Redesigning a minibinder for a bacterial thioesterase superfamily protein

The target is a bacterial thioesterase superfamily protein: MESFKVVRPEFLNHYGYLFGGFLLKWVDEIAWIAASRDHPGCRFVTIAMDRVEFHRSVRQGAVLRFDAIESCRGNTSLSYSVHVFADDLQTGDEEPIFTTCITFVRVDEEGRKIPLSPPGS

The starting binder is: DEEVPIRFTSEGKRFTLRAYQVNGIIEAFVYDENGNEVEFPYPPYKTDNILVYAGYVLERFLEWFKAQQ

Structure prediction before any mutation:
Amino acid sequence: MESFKVVRPEFLNHYGYLFGGFLLKWVDEIAWIAASRDHPGCRFVTIAMDRVEFHRSVRQGAVLRFDAIESCRGNTSLSYSVHVFADDLQTGDEEPIFTTCITFVRVDEEGRKIPLSPPGS
Amino acid sequence: DEEVPIRFTSEGKRFTLRAYQVNGIIEAFVYDENGNEVEFPYPPYKTDNILVYAGYVLERFLEWFKAQQ
């Protein structure tokens, strides 16, 4: 799933670069949406972010492109590979800025882990 | 409500950041691969979002740890 964000002034740190905190928040939300769309009727909660890497700082006005793809499936869990790119609107160059692997678990209404639905349900 | 561990590598070493929210207070701690807390100085930061706070602490840690090498 692709998604886009503009780096606005309220998202900047003291140095004029994007706060990693907003990036983590957006990555979690976008990956959760991807998982929910790929697995209708499942309720997911985030249980881990692994291999978090910041490759490059991002300035105001950059357009971020998020690419979230299912990378692994367990009995109760799904993992999504998330790659984030910054687009330099003045040059048109695109640079990788962030990567992680996010793991979700399917839960019931009480928050207990339950198996993923069988295919074809 | 729930803690989400954030695992990362810096300078060839593996770490885990854990953030907690209890009674509206958010705290975050960084642990080395042996489970020992790594204390480091950073300015206070206020937010009501646990992942925003975790990312702030993570960036401060990365700056500090790289400077220690």

All structures and binding effects here are computed, and only experiments could confirm them.

Problem: Binder I6, on the first strand, rests against target V52, and L62, on the helix, against target F54. If the starting design acquires I6L and L62K, which way does predicted binding move?

Solution: Downward, so the start remains the baseline. L6 shifts to target M49, and K62 only grazes F54. A charged lysine may suit that aromatic neighbor poorly, though either replacement could be responsible.

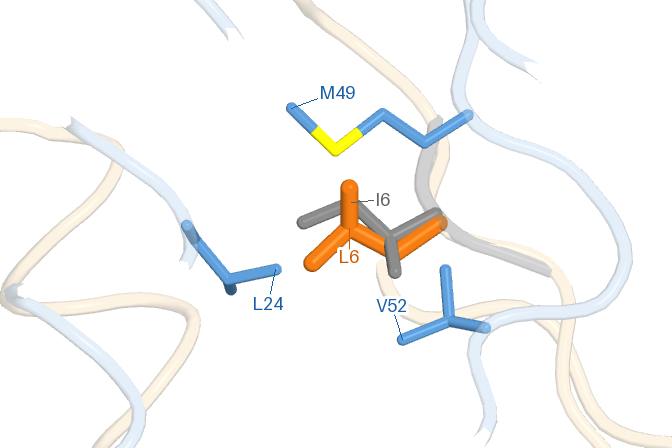
I6L near target L24, M49 and V52, with the old side chain gray, the new one orange and target residues blue. In every panel, a dashed line is a polar contact in that particular model; some don't hold up in repeat predictions, and the text doesn't count them.

Problem: Binder I6 touches target V52, while R7 forms a salt bridge with target D50 and backbone hydrogen bonds with M49, R51 and V52. Is I6F with R7H a help, a hindrance or neither?

Solution: A large predicted hindrance. F6 meets target L24 and M49 instead. H7 keeps the backbone bonds but loses the salt bridge, plausibly part of the cost, since histidine is shorter and mostly uncharged.

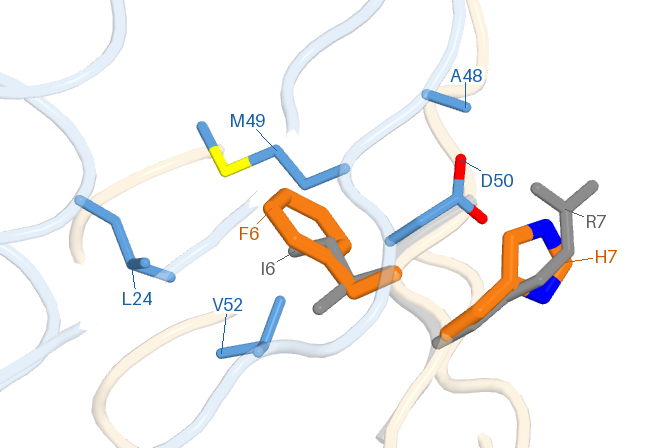
R7H and I6F near target L24, M49, D50 and V52.

Problem: Binder strand residue V4 lies against target T46 and A48, and I6 against target V52. If the budget covers only predicted improvements, does V4I with I6L qualify?

Solution: It qualifies; modelled binding rises, and this becomes the baseline. I4 only brushes T46 and A48, while L6 keeps V52. Both remain hydrophobic, and the contacts do not explain the gain.

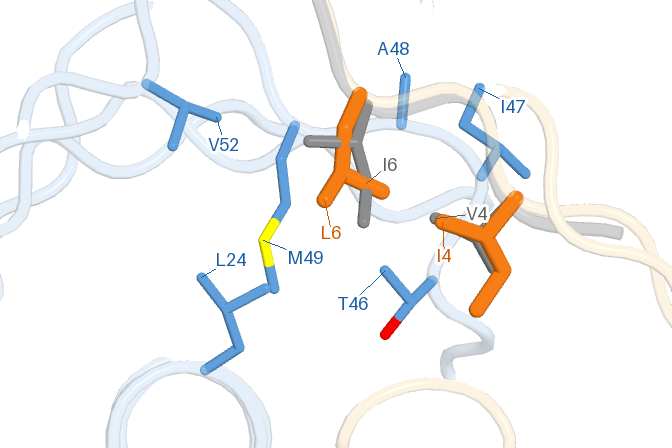
I6L and V4I near target T46, A48, M49 and V52.

Problem: Binder I4 brushes target T46 and A48, while P5 touches target A48 and bonds to M49 through the backbone. Could I4F with P5V weaken the interaction?

Solution: Unlikely; it is predicted to stay similar, and the baseline stands. F4 lies along target T46 through M49, and V5 adds a backbone bond to target I47. Contacts lost by binder F8 and L51 may offset these additions.

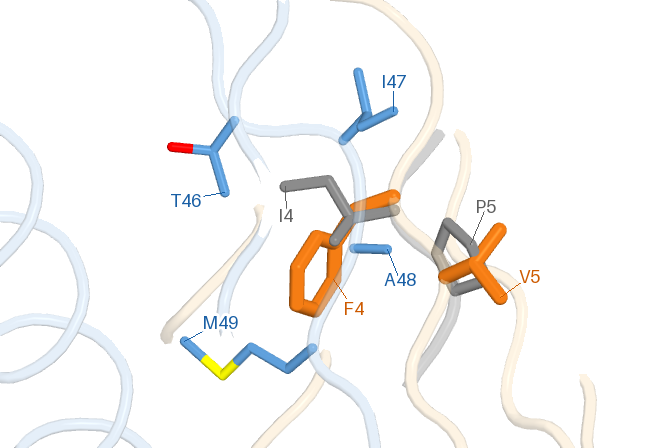
I4F and P5V beside target T46, I47, A48 and M49.

Problem: On the binder helix, L51 touches target K25, D28 and M49, while R60 has no lasting target contact. Would the binder bind better or worse after L51F and R60N?

Solution: Better, by prediction, and both enter the baseline. F51 keeps leucine's partners and adds target L24 and T46, while N60 stays out of contact. The larger ring probably fills this patch more fully, although neither replacement is tested alone.

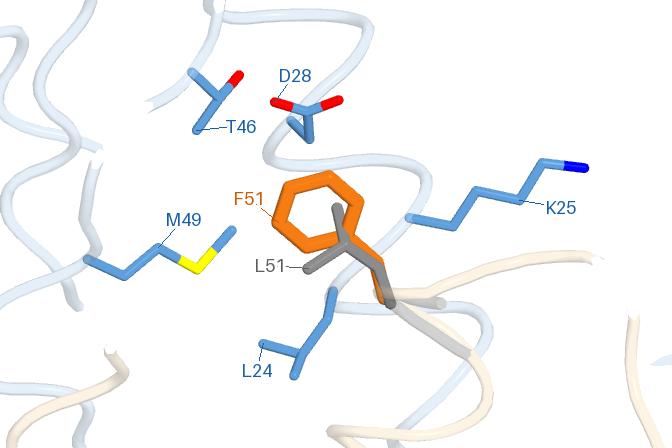
L51F among target L24, K25, D28, T46 and M49.

Problem: Binder R7 pairs with the target strand and its D50, while helix residue G55 skims target G20, G21 and L24. What does R7H with G55V do to the strength of the complex?

Solution: It is predicted to weaken it greatly, leaving no reliable binding arrangement. Histidine may again forfeit the salt bridge, and valine may crowd the target helix where glycine fits.

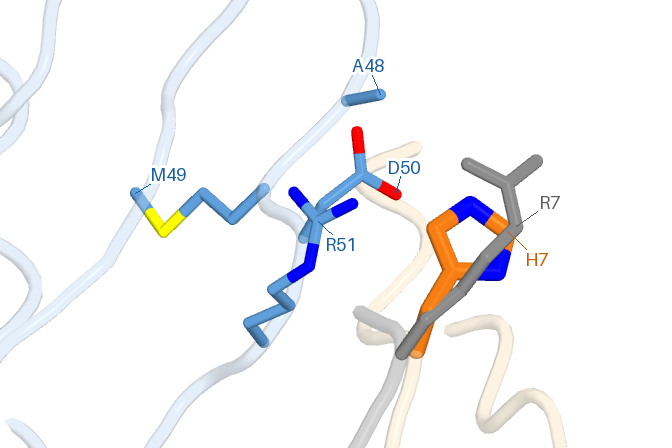
R7H near target A48, M49, D50 and R51.

Problem: On the binder strand, L6 now touches target M49 and V52, and F8 also meets V52. Supposing the baseline acquires L6W and F8W, where does binding go?

Solution: Sharply downward in the prediction. W6 touches target L24 and M49, W8 keeps V52, and binder N49 loses target K25. Two tryptophans may be too bulky for the binder to sit as before.

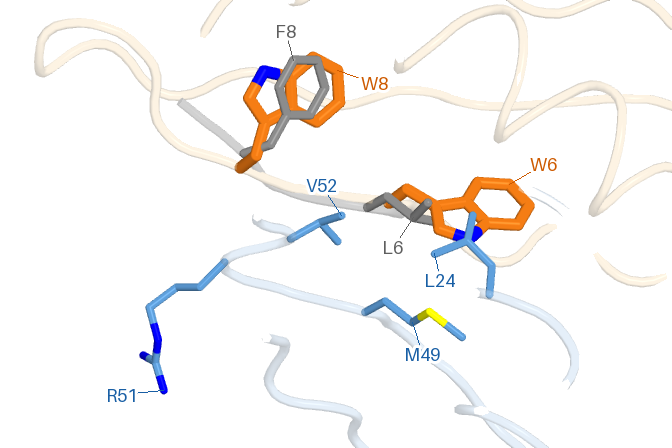
L6W and F8W near target L24, M49, R51 and V52.

Problem: Binder S10 and I25, on the first and third strands, make no persistent target contact. What is the verdict on S10A with I25V: help, hindrance or neither?

Solution: Neither, really; predicted binding is similar, so the baseline holds. Both positions remain out of contact, and a new hydrogen bond from binder E63 to target Y15 brings no evident benefit.

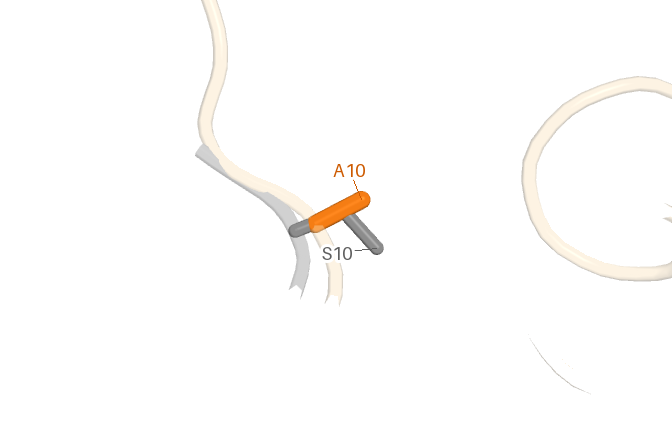
S10A, with no target residue close enough to draw.

Problem: Binder I4 grazes target T46, I47 and A48, and R7 has its salt bridge to target D50. With funds only for improvements, does I4V with R7M make the cut?

Solution: It doesn't; predicted binding falls. V4 grazes the same residues. M7 keeps the backbone bonds and still touches D50 but has no charge to pair with it, which is the likelier cause.

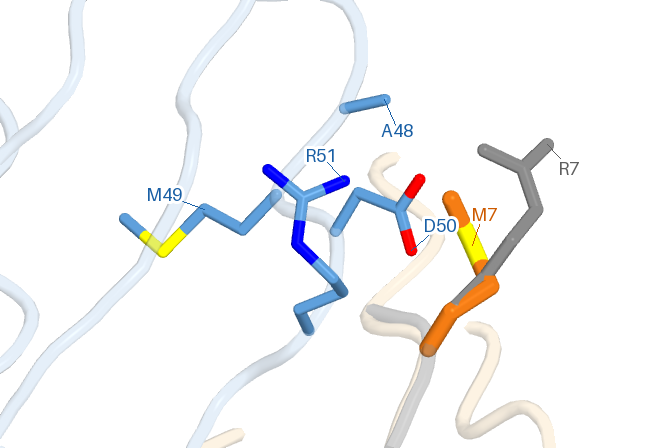
R7M beside target A48, M49, D50 and R51.

Problem: Binder F8 touches target V52, and loop residue N49 leans on target K25. Could F8Y with N49E weaken the interaction?

Solution: Yes, it is expected to. Y8 keeps V52 and E49 gains a salt bridge with K25, while binder L6 loses V52. Pulling the new charge or hydroxyl away from water may cost more than the bridge returns, but the contacts do not settle this.

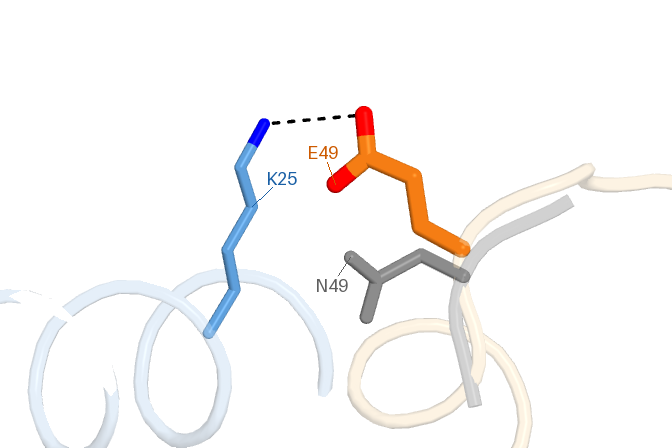
N49E beside target K25.

Problem: Binder V38 sits in a loop without any regular target contact. Would binding be better or worse after V38I?

Solution: Neither; it is predicted to be similar, and valine stays. I38 makes no lasting contact either, so its extra carbon presumably adds nothing to the interface.

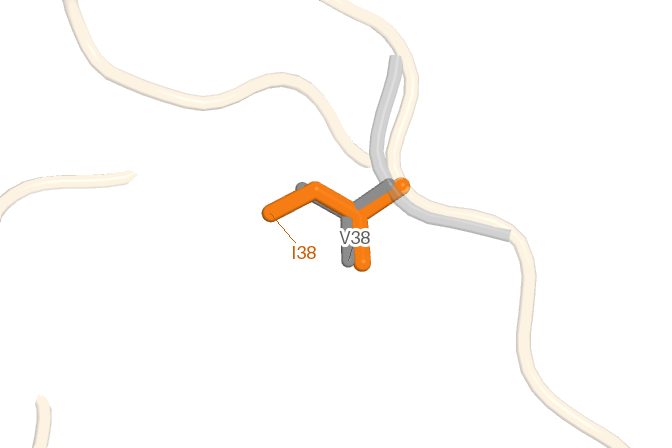
V38I, with no target residue near enough to show.

Problem: Binder L6 touches target M49 and V52, and helix residue Y56 rests on target F19. How does L6K with Y56F affect the strength of the complex?

Solution: It weakens the modelled complex severely, and the binder cannot be placed with confidence. A charge among hydrophobic neighbors seems a likelier culprit than the missing tyrosine hydroxyl, though the two are not separated.

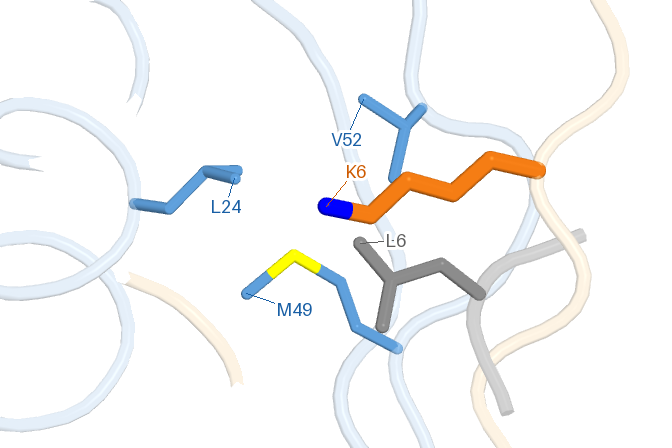
L6K near target L24, M49 and V52.

Problem: Binder helix residue E59 lies against target G20 and hydrogen bonds to its backbone. If the baseline takes on E59D, which way does binding move?

Solution: Probably nowhere; the prediction is flat, and glutamate stays. D59 keeps the hydrogen bond but loses the packing, suggesting that the shorter acid reaches far enough.

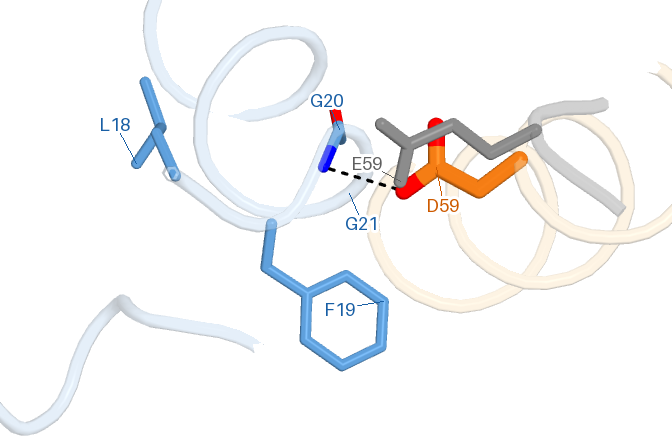
E59D near target L18, F19, G20 and G21.

Problem: Binder loop residue Y45 makes only glancing contact with target F19. Does Y45I count as a help, a hindrance or neither?

Solution: A hindrance to predicted binding. I45 also just brushes F19, so the contacts offer no explanation. Tyrosine might support the loop's shape or suit its aromatic neighbor better.

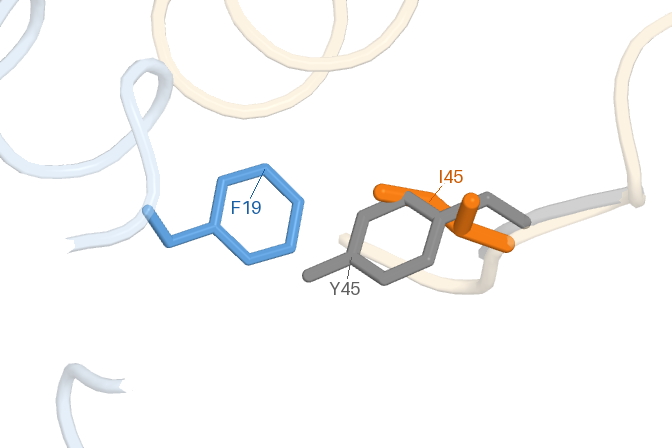
Y45I beside target F19.

Problem: Binder R7 makes backbone bonds to the target strand and a salt bridge to D50, while binder F8 touches target V52. Does R7G with F8T earn a place in a budget reserved for improvements?

Solution: It doesn't; computed binding drops steeply, and no dependable arrangement emerges. Glycine removes the charge and may loosen the strand, while threonine offers much less hydrophobic surface.

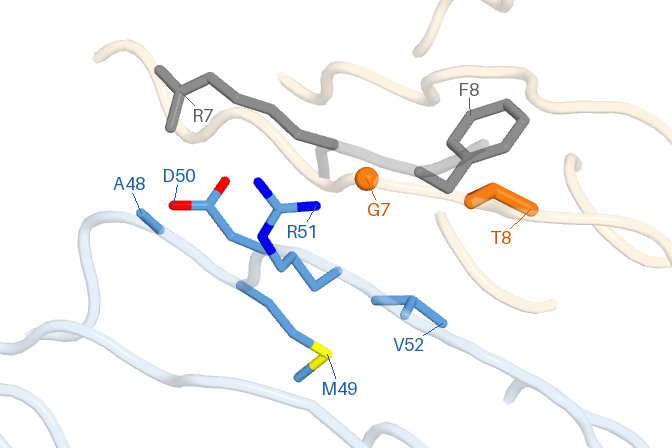
R7G and F8T along target A48 through V52.

Problem: Binder P5 rests on target A48 and shares a backbone hydrogen bond with target M49. Could P5A weaken the interaction?

Solution: Unlikely; it is predicted to strengthen it, and joins the baseline. A5 keeps the M49 bond and adds one to target I47. Alanine has the backbone NH that proline lacks, so better strand pairing probably outweighs the packing lost at target A48, V52 and F54. Valine made the same bond earlier without a gain, but alongside I4F and on a different baseline.

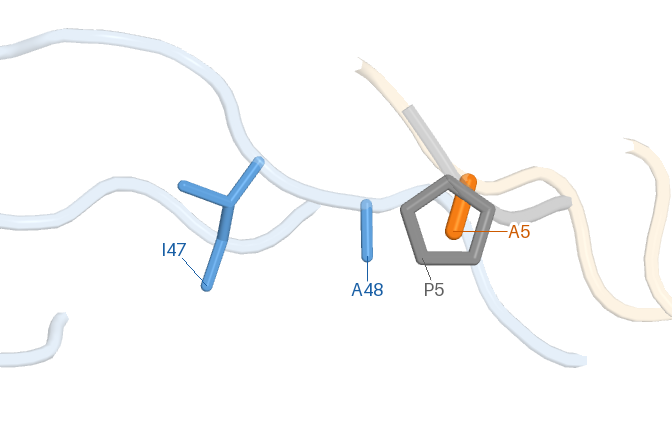
P5A beside target I47 and A48.

The best design carries V4I, P5A, I6L, L51F and R60N, and is predicted to bind far better than the start, with a confidently modelled interface: DEEIALRFTSEGKRFTLRAYQVNGIIEAFVYDENGNEVEFPYPPYKTDNIFVYAGYVLENFLEWFKAQQ

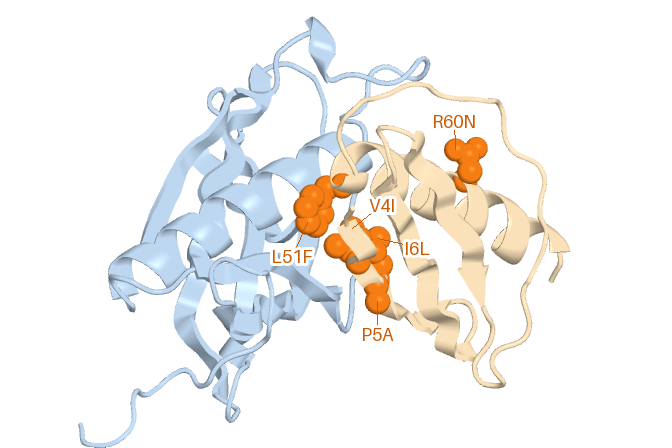
The final complex, with the target pale blue, the binder pale orange and side chains that differ from the start as orange spheres.

The predictions favor a binder strand that pairs with the target backbone from I47 to V52. On that strand they prefer alanine over proline at position 5, a medium-sized hydrophobic residue such as leucine at 6, and arginine at 7 to meet target D50. Every design that replaces binder R7 or F8 fares worse, although each carries a second replacement.

On the binder helix, the favored design puts phenylalanine at 51 against target L24, K25, D28, T46 and M49. Binder V52 covers target G21, F22 and K25, binder Y56 meets target F19, and binder L58 meets target F54. Either acid at binder position 59 can reach the backbone of target G20, and tyrosine is preferred over isoleucine at loop position 45.

Conservative replacements away from the interface change little. With the caution that these come from paired replacements, the predictions argue against lysine at binder position 6 or 62, large aromatics at 6, valine at 55, and assuming that an extra salt bridge at 49 will help.